The target is bacteriohemerythrin from Pseudomonadota: MLICWKKELEIGNEMIDTQHRMLVLLLRKLHIAVVNKLEHKVIMGILLEIKKFTEFHFLSEENLMAELHYPELRQHEKIHSELLSQLNIFIAKINRQLESPEDILEVIHTWVANHVVSEDMKIAQFVRESQFRPIAEDCYALYLR

The starting design is a 63-residue minibinder: MMTREERLAEMEEALRAAVRIYRSVKRDFGLGDDDPDIKAFKKHLNVWRAVLRDNGRFPDFLD

Folding the sequences together gives this model.
Amino acid sequence: MLICWKKELEIGNEMIDTQHRMLVLLLRKLHIAVVNKLEHKVIMGILLEIKKFTEFHFLSEENLMAELHYPELRQHEKIHSELLSQLNIFIAKINRQLESPEDILEVIHTWVANHVVSEDMKIAQFVRESQFRPIAEDCYALYLR
Amino acid sequence: MMTREERLAEMEEALRAAVRIYRSVKRDFGLGDDDPDIKAFKKHLNVWRAVLRDNGRFPDFLD
Repeated sequence: MLICWKKELEIGNEMIDTQHRMLVLLLRKLHIAVVNKLEHKVIMGILLEIKKFTEFHFLSEENLMAELHYPELRQHEKIHSELLSQLNIFIAKINRQLESPEDILEVIHTWVANHVVSEDMKIAQFVRESQFRPIAEDCYALYLR
Repeated sequence: MMTREERLAEMEEALRAAVRIYRSVKRDFGLGDDDPDIKAFKKHLNVWRAVLRDNGRFPDFLD
């Protein structure tokens, strides 16, 4: 089934929601390539795009959490690290042709939905309750210290 | 624990990849510059660029 953006994935933060929509588009790109049996090289290129975008996305969330003084920042970072480790292992297995690209579609779809609904929603709730409004350049100051 | 220079390098590498991916997604799905998600995402990429520039890093990207 082709992955689509669903309203239940919206958490109410413009940056996070925008990046989640971009991630969903990348997952659709992968799905199309796998279903159409495109070359291994093409599928690996898209998987690496997904990996790199996920790294960017997680850094964006971590920077926001640091700016907000989000109390569960370190726990959320650990969750991100575990997800990236699993993604890296899956990509490596697909690259060695030990795992089907079709299997990673289902795994990633589940991870995106579960992480968004549970963990990223907590960040948005914290922002709403704190009434904090980060200034764009200031939101990275704590991360860079 | 990463040093400040390691964190800046990580941000620059991630931004470089994000810009390439942004352009790829925009092209592959035929999204215009006035698409709300494209506009919002470009805004966030520009925030990262400004942070990197203020810290002495000048990534060559974005139109």

The site is largely helical. The binder lays two helices across a hydrophobic patch formed by target M22, L25, L26, F53 and F56. The target's charged E14, R21 and K29 border this patch, and its Y140, Y143 and L144 extend the surface at one end. Structures and binding changes alike are a model's predictions for each variant, not measurements. Each step makes a replacement in the best design so far and is judged against that design.

Does V47P strengthen the binder's hold on the target? Yes, it is predicted to. V47, in the second helix, rests against target Y140, whereas proline makes no steady contact in this variant. Elsewhere, binder H44 gains a hydrogen bond to target E14 and binder R7 to the backbone of target R145, while binder R4 loses its bond to target L144. Proline can bend a helix, so it may help by repositioning its neighbours. V47P is carried forward.

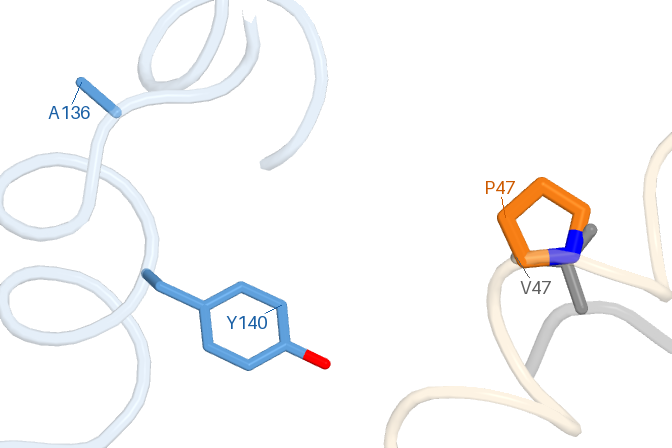
V47P is shown beside target A136 and Y140, with the old side chain gray, the new one orange and target residues blue. Only one of the repeated predictions is pictured each time, with dashes for its possible hydrogen bonds; only those that persist from model to model count as bonds in the text.

In your opinion, does R7Q push affinity up or down? Far down, by prediction. R7, in the first helix, lies against target Y143, L144 and R145 and hydrogen-bonds to the backbones of Y143 and R145. With glutamine, the binder cannot be placed reliably. The shorter, neutral side chain probably cannot reproduce arginine's bonds, and R7 stays.

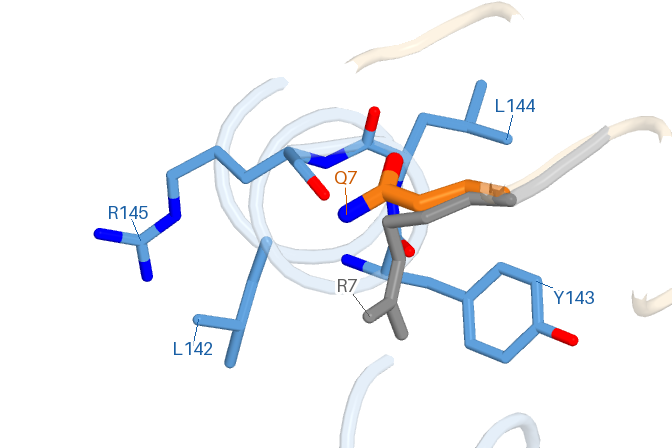
R7Q is laid onto the earlier design's pose, with target L142, Y143, L144 and R145.

Good or bad for binding: L31T? Very bad, the model predicts. This loop leucine only grazes target L25, yet threonine leaves the binding arrangement uncertain. So light a contact hardly explains the loss; perhaps the loop needs a larger hydrophobic side chain to hold its shape. L31 is kept.

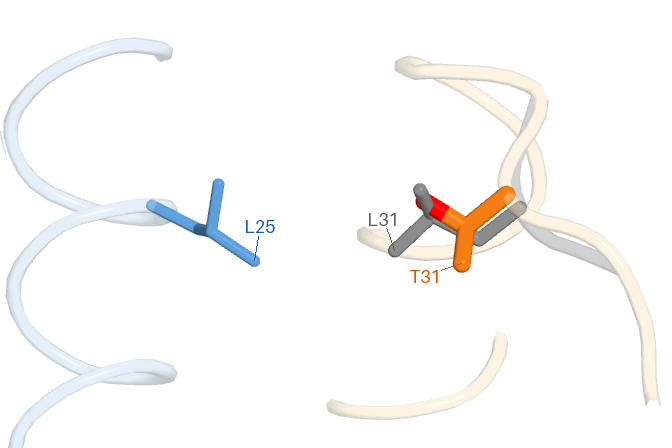
L31T is shown with target L25.

Does L45W tighten the binder's grip? No, predicted binding gets much weaker. L45, in the second helix, touches target F56, but tryptophan finds no lasting partner on the target. Binder F41 also loses target Q19, although binder A18 gains target F53. The bulky ring may disturb how the binder's helices fit together, and it is not kept.

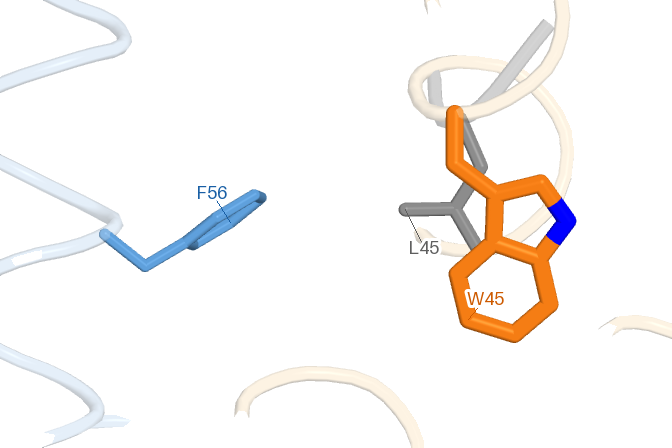
L45W is shown with target F56.

Would you expect I21L to move affinity up or down? Sharply down, as computed. From the first helix, I21 nestles among target L26, E49, K52 and F53. Leucine is just as large and similarly hydrophobic, yet yields no dependable complex. It branches farther from the backbone, which suggests that this pocket selects for shape. I21 remains.

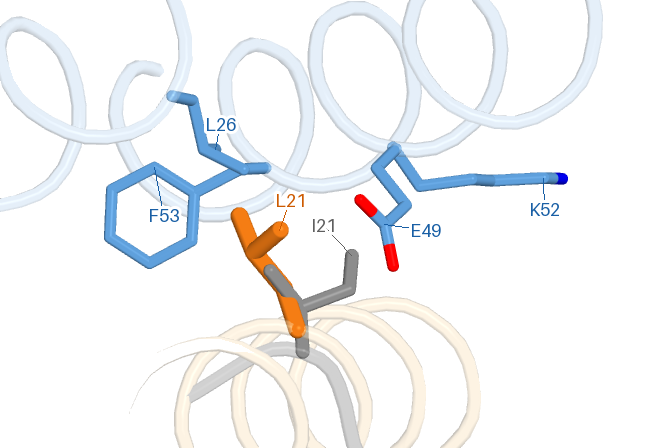
I21L is laid onto the earlier design's pose, with target L26, E49, K52 and F53.

Is F29D good or bad for binding? Bad, with a large predicted loss. F29, at the end of the first helix, lies against target L25, R28 and K29. Aspartate might seem suited to those positive neighbours, but the model finds no convincing placement. The ring probably covers the leucine and the hydrocarbon stems of the charged residues, which a small anion cannot do. F29 stays.

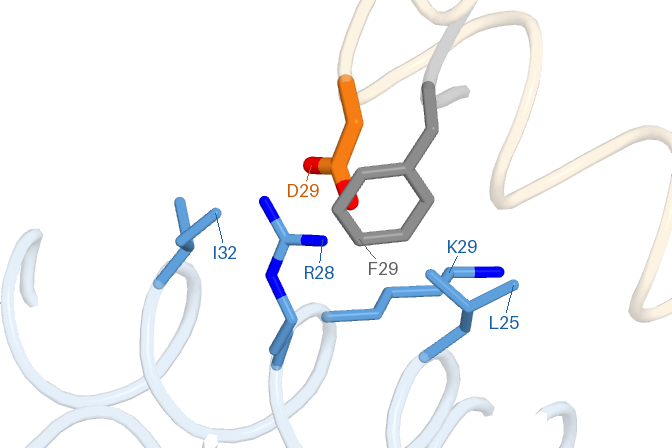
F29D is shown with target L25, R28, K29 and I32.

Does V51I strengthen binding? No, predicted binding stays roughly where it was. Both side chains reach target Y140 from the second helix. Binder E10 gains contact with target L59, while binder L45 leaves target F56 and binder R7 loses its hydrogen bond to target R145. The extra carbon brings no evident benefit, so V51 is retained.

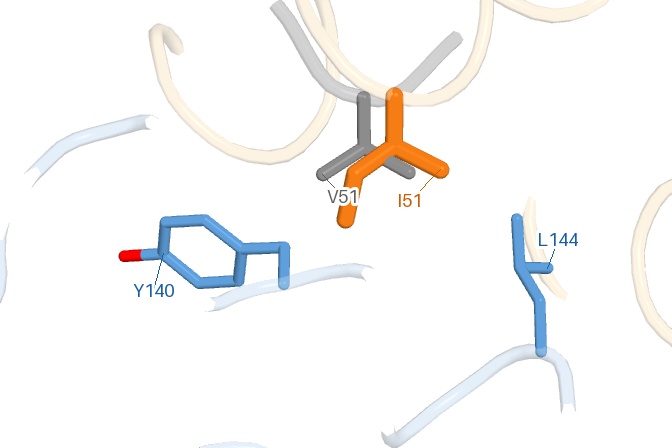
V51I is shown with target Y140 and L144.

Which way do you think F29L pushes affinity? Neither way, it seems from the prediction. Leucine keeps the contacts with target L25 and K29 but gives up target R28. Elsewhere, binder L15 and A18 meet target F56 and F53 respectively, while binder R7 loses some of its hold. Set beside aspartate, this suggests that hydrophobic character matters more here than an aromatic ring. The design keeps F29.

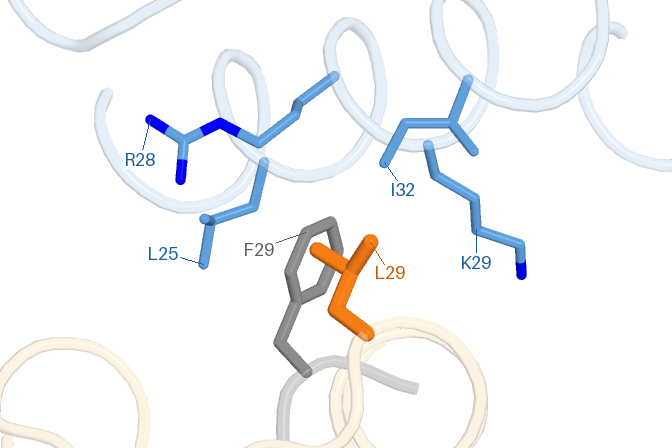
F29L is shown with target L25, R28, K29 and I32.

Good or bad for binding: L62F? Neither, according to the model. This loop position near the binder's end has no steady contact with the target as either residue, so the ring presumably has little to offer. Binder E10 picks up target L59 without apparent benefit. L62 stays.

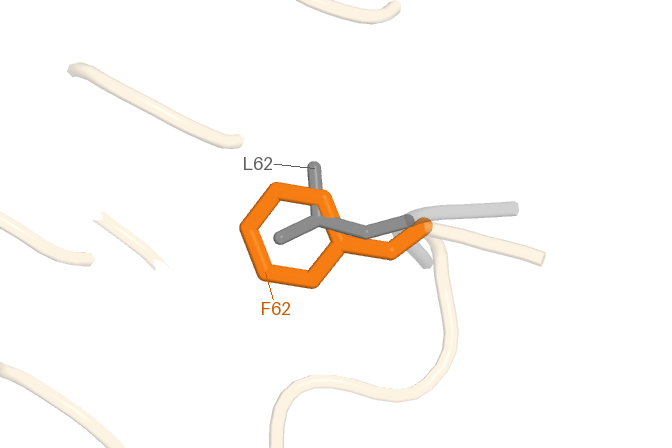
L62F is shown, with no target residue close enough to draw.

Does K43Q help the binder hold on? No, binding is predicted to weaken. K43, in the second helix, forms a salt bridge with target E14. Neutral glutamine makes no lasting contact, and binder A40 loses touch with the same glutamate. Charge pairing appears useful at this edge of the site, and K43 is kept.

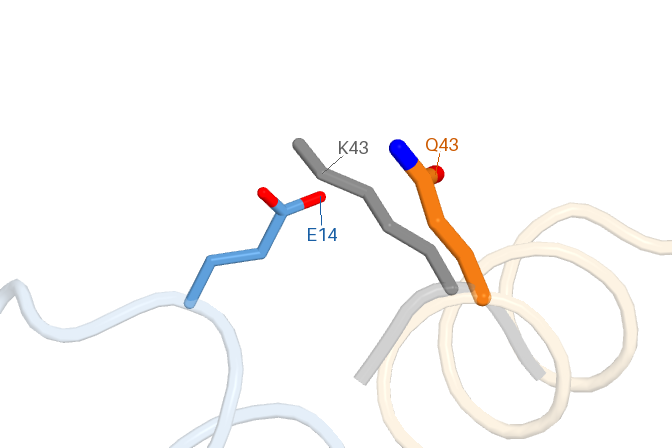
K43Q is shown with target E14.

What is your guess for L31F, affinity up or down? Neither, as modelled. Phenylalanine settles against target L25, which leucine only brushes, while binder D37 loses its close packing with target R21. Unlike threonine, it preserves hydrophobic bulk, which may be all this loop position needs. The best design so far is unchanged.

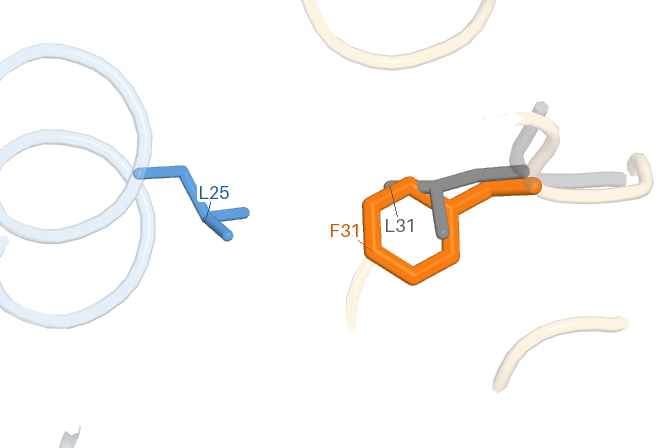
L31F is shown with target L25.

Is Y22H good or bad for binding? Very bad, by prediction. Y22, in the first helix, has no persistent target contact, and histidine merely skims target M22. Binder F41 loses target Q19 and binder L45 loses target F56, while binder A18 gains target F53. Direct contacts do not account for the drop; tyrosine may support the binder's own fold. Y22 remains.

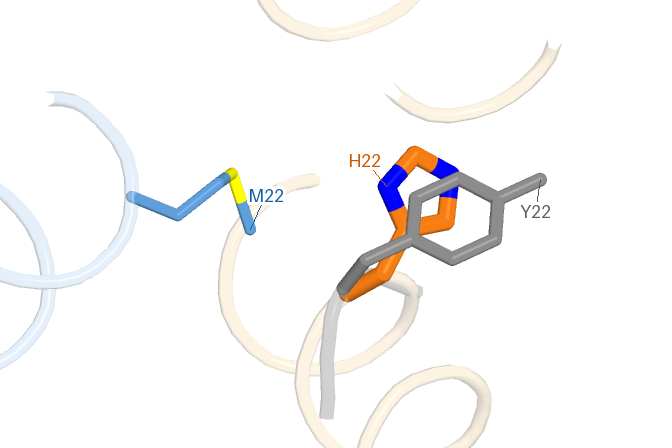
Y22H is shown with target M22.

Does M11I strengthen the hold on the target? No, computed binding is far weaker. M11, in the first helix, leans on target Y143, and with isoleucine no reliable binding arrangement emerges. Flexible methionine can adapt to an aromatic face, whereas a side chain branched near the backbone may fit poorly. M11 is kept.

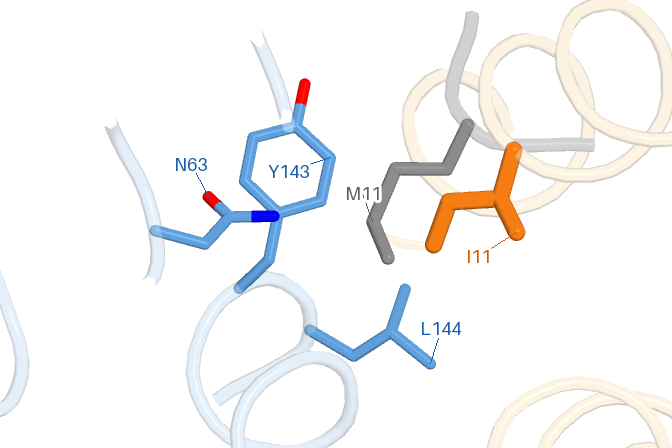
M11I is shown with target N63, Y143 and L144.

Would you say W48I raises or lowers affinity? It lowers predicted affinity greatly. From the second helix, W48 spans target F56, L59 and S60. With isoleucine, the model cannot settle on a complex, probably because the smaller side chain lacks the reach and flat surface to cover this patch. The replacement is dropped.

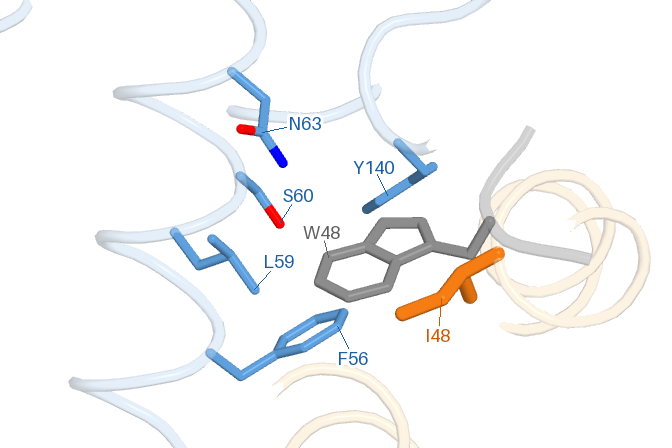
W48I is shown with target F56, L59, S60, N63 and Y140.

Good or bad for binding: W48Y? Good, the model predicts. Tyrosine keeps contact with target F56 and L59, adds target Y140, and hydrogen-bonds to both the side chain and backbone of target S60. Binder L15 takes over from L45 against target F56, and binder F41 loses target T18. The gain plausibly comes from preserving an aromatic ring while presenting a hydroxyl to the serine. W48Y joins V47P in the best design so far.

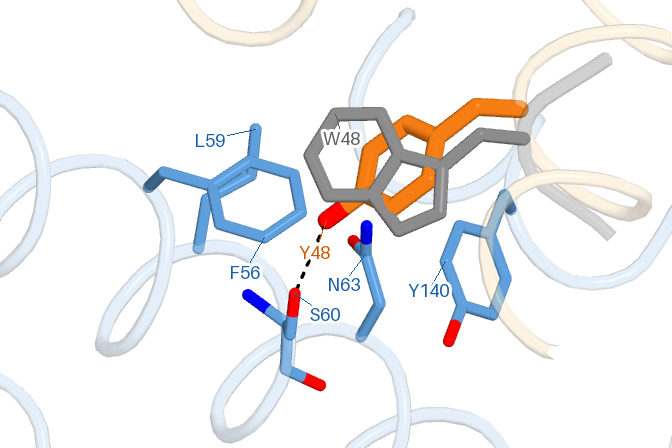
W48Y is shown with target F56, L59, S60, N63 and Y140.

Does E10L make the binder hold more firmly? No, predicted binding weakens. E10, in the first helix, hydrogen-bonds to target Y143; leucine cannot, and finds no stable contact. Binder M11 also loses that tyrosine, and binder Y48 loses target L59 and its bond to the backbone of target S60. The glutamate may therefore steady neighbouring contacts too. E10 stays.

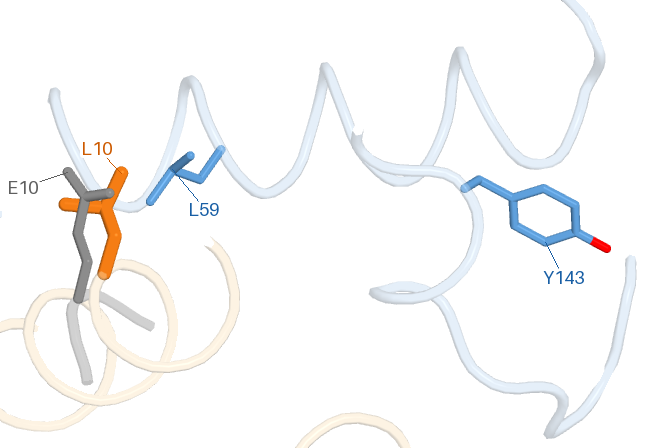
E10L is shown with target L59 and Y143.

In your view, does P59V send affinity up or down? Far down, in the prediction. Neither residue at this loop position consistently touches the target. Even so, binder F41 trades target F56 for T18, binder Y48 loses target L59, and binder R27 approaches the like charge of target K29. Proline's rigidity may organize the binder from a distance. P59 is retained.

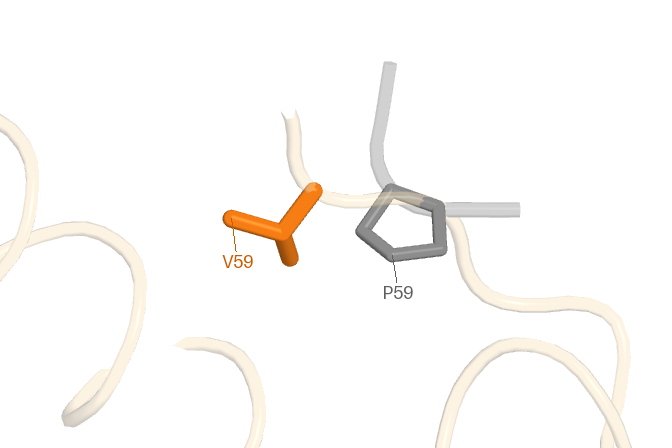
P59V is shown with the old binder laid onto the new pose and no target residue near enough to draw.

Is F41L good or bad for binding? Bad, and the computed loss is large. F41 reaches from the second helix into the middle of the site, among target Q19, M22, F53 and F56. Leucine leaves the binder's placement in doubt. It likely underfills this space and forfeits packing between aromatic rings. F41 stays.

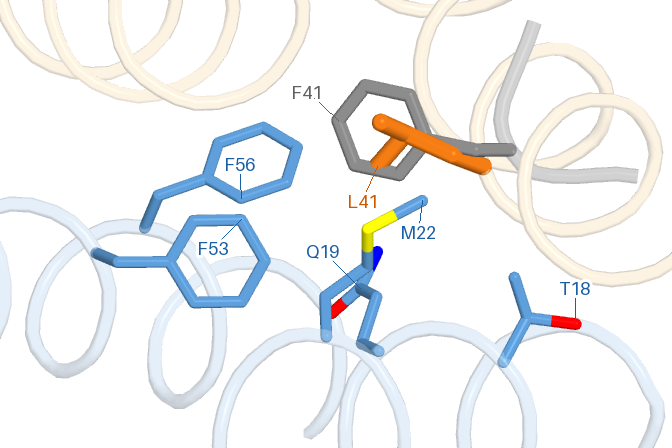
F41L is laid onto the earlier design's pose, with target T18, Q19, M22, F53 and F56.

Does F29W strengthen binding? No, it is predicted to stay about level. F29 now touches target L25 and K29, while tryptophan touches target L25 and R28. Binder D28 also settles against target K29, and binder D37 against target T18. As with leucine, covering target L25 with a hydrophobic group seems sufficient. The replacement is not carried forward.

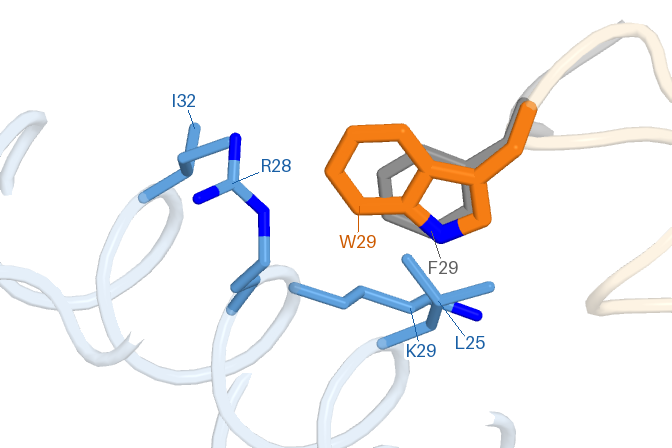
F29W is shown with target L25, R28, K29 and I32.

The best design overall is V47P+W48Y, with a confidently modelled interface and far better predicted binding than the start: MMTREERLAEMEEALRAAVRIYRSVKRDFGLGDDDPDIKAFKKHLNPYRAVLRDNGRFPDFLD

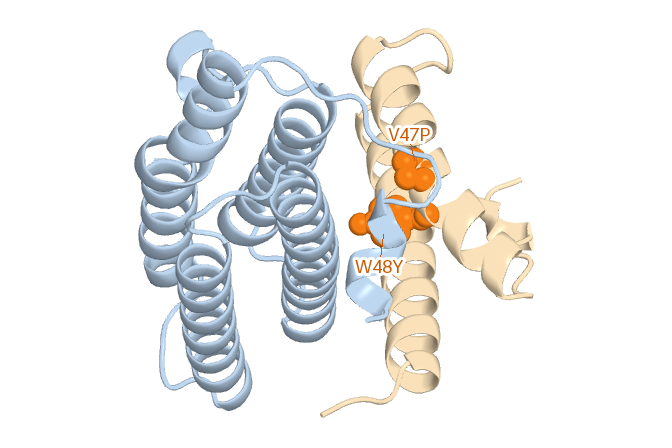
The final complex is shown with the target pale blue, the binder pale orange and the side chains of V47P+W48Y as orange spheres.

Against this target, the predictions favor a closely fitted hydrophobic centre: binder I21 against target L26 and F53, binder F41 among target M22, F53 and F56, and flexible binder M11 on target Y143. Binder position 48 does best with tyrosine, whose ring covers target F56 while its hydroxyl can reach target S60. Binder positions 29 and 31, near target L25, are more forgiving, accepting leucine or an aromatic side chain.

Around that centre, the predictions favor polar partners: binder R7 for the backbone at the target's end, binder E10 for target Y143, and binder K43 for target E14. They also favor binder P47, Y22 and P59, probably for their effects on its shape. They argue against shrinking the binder's central aromatics, changing the branching at 11 or 21, putting tryptophan at 45, placing small polar residues at 29 or 31, and removing the charged side chains at 7, 10 or 43.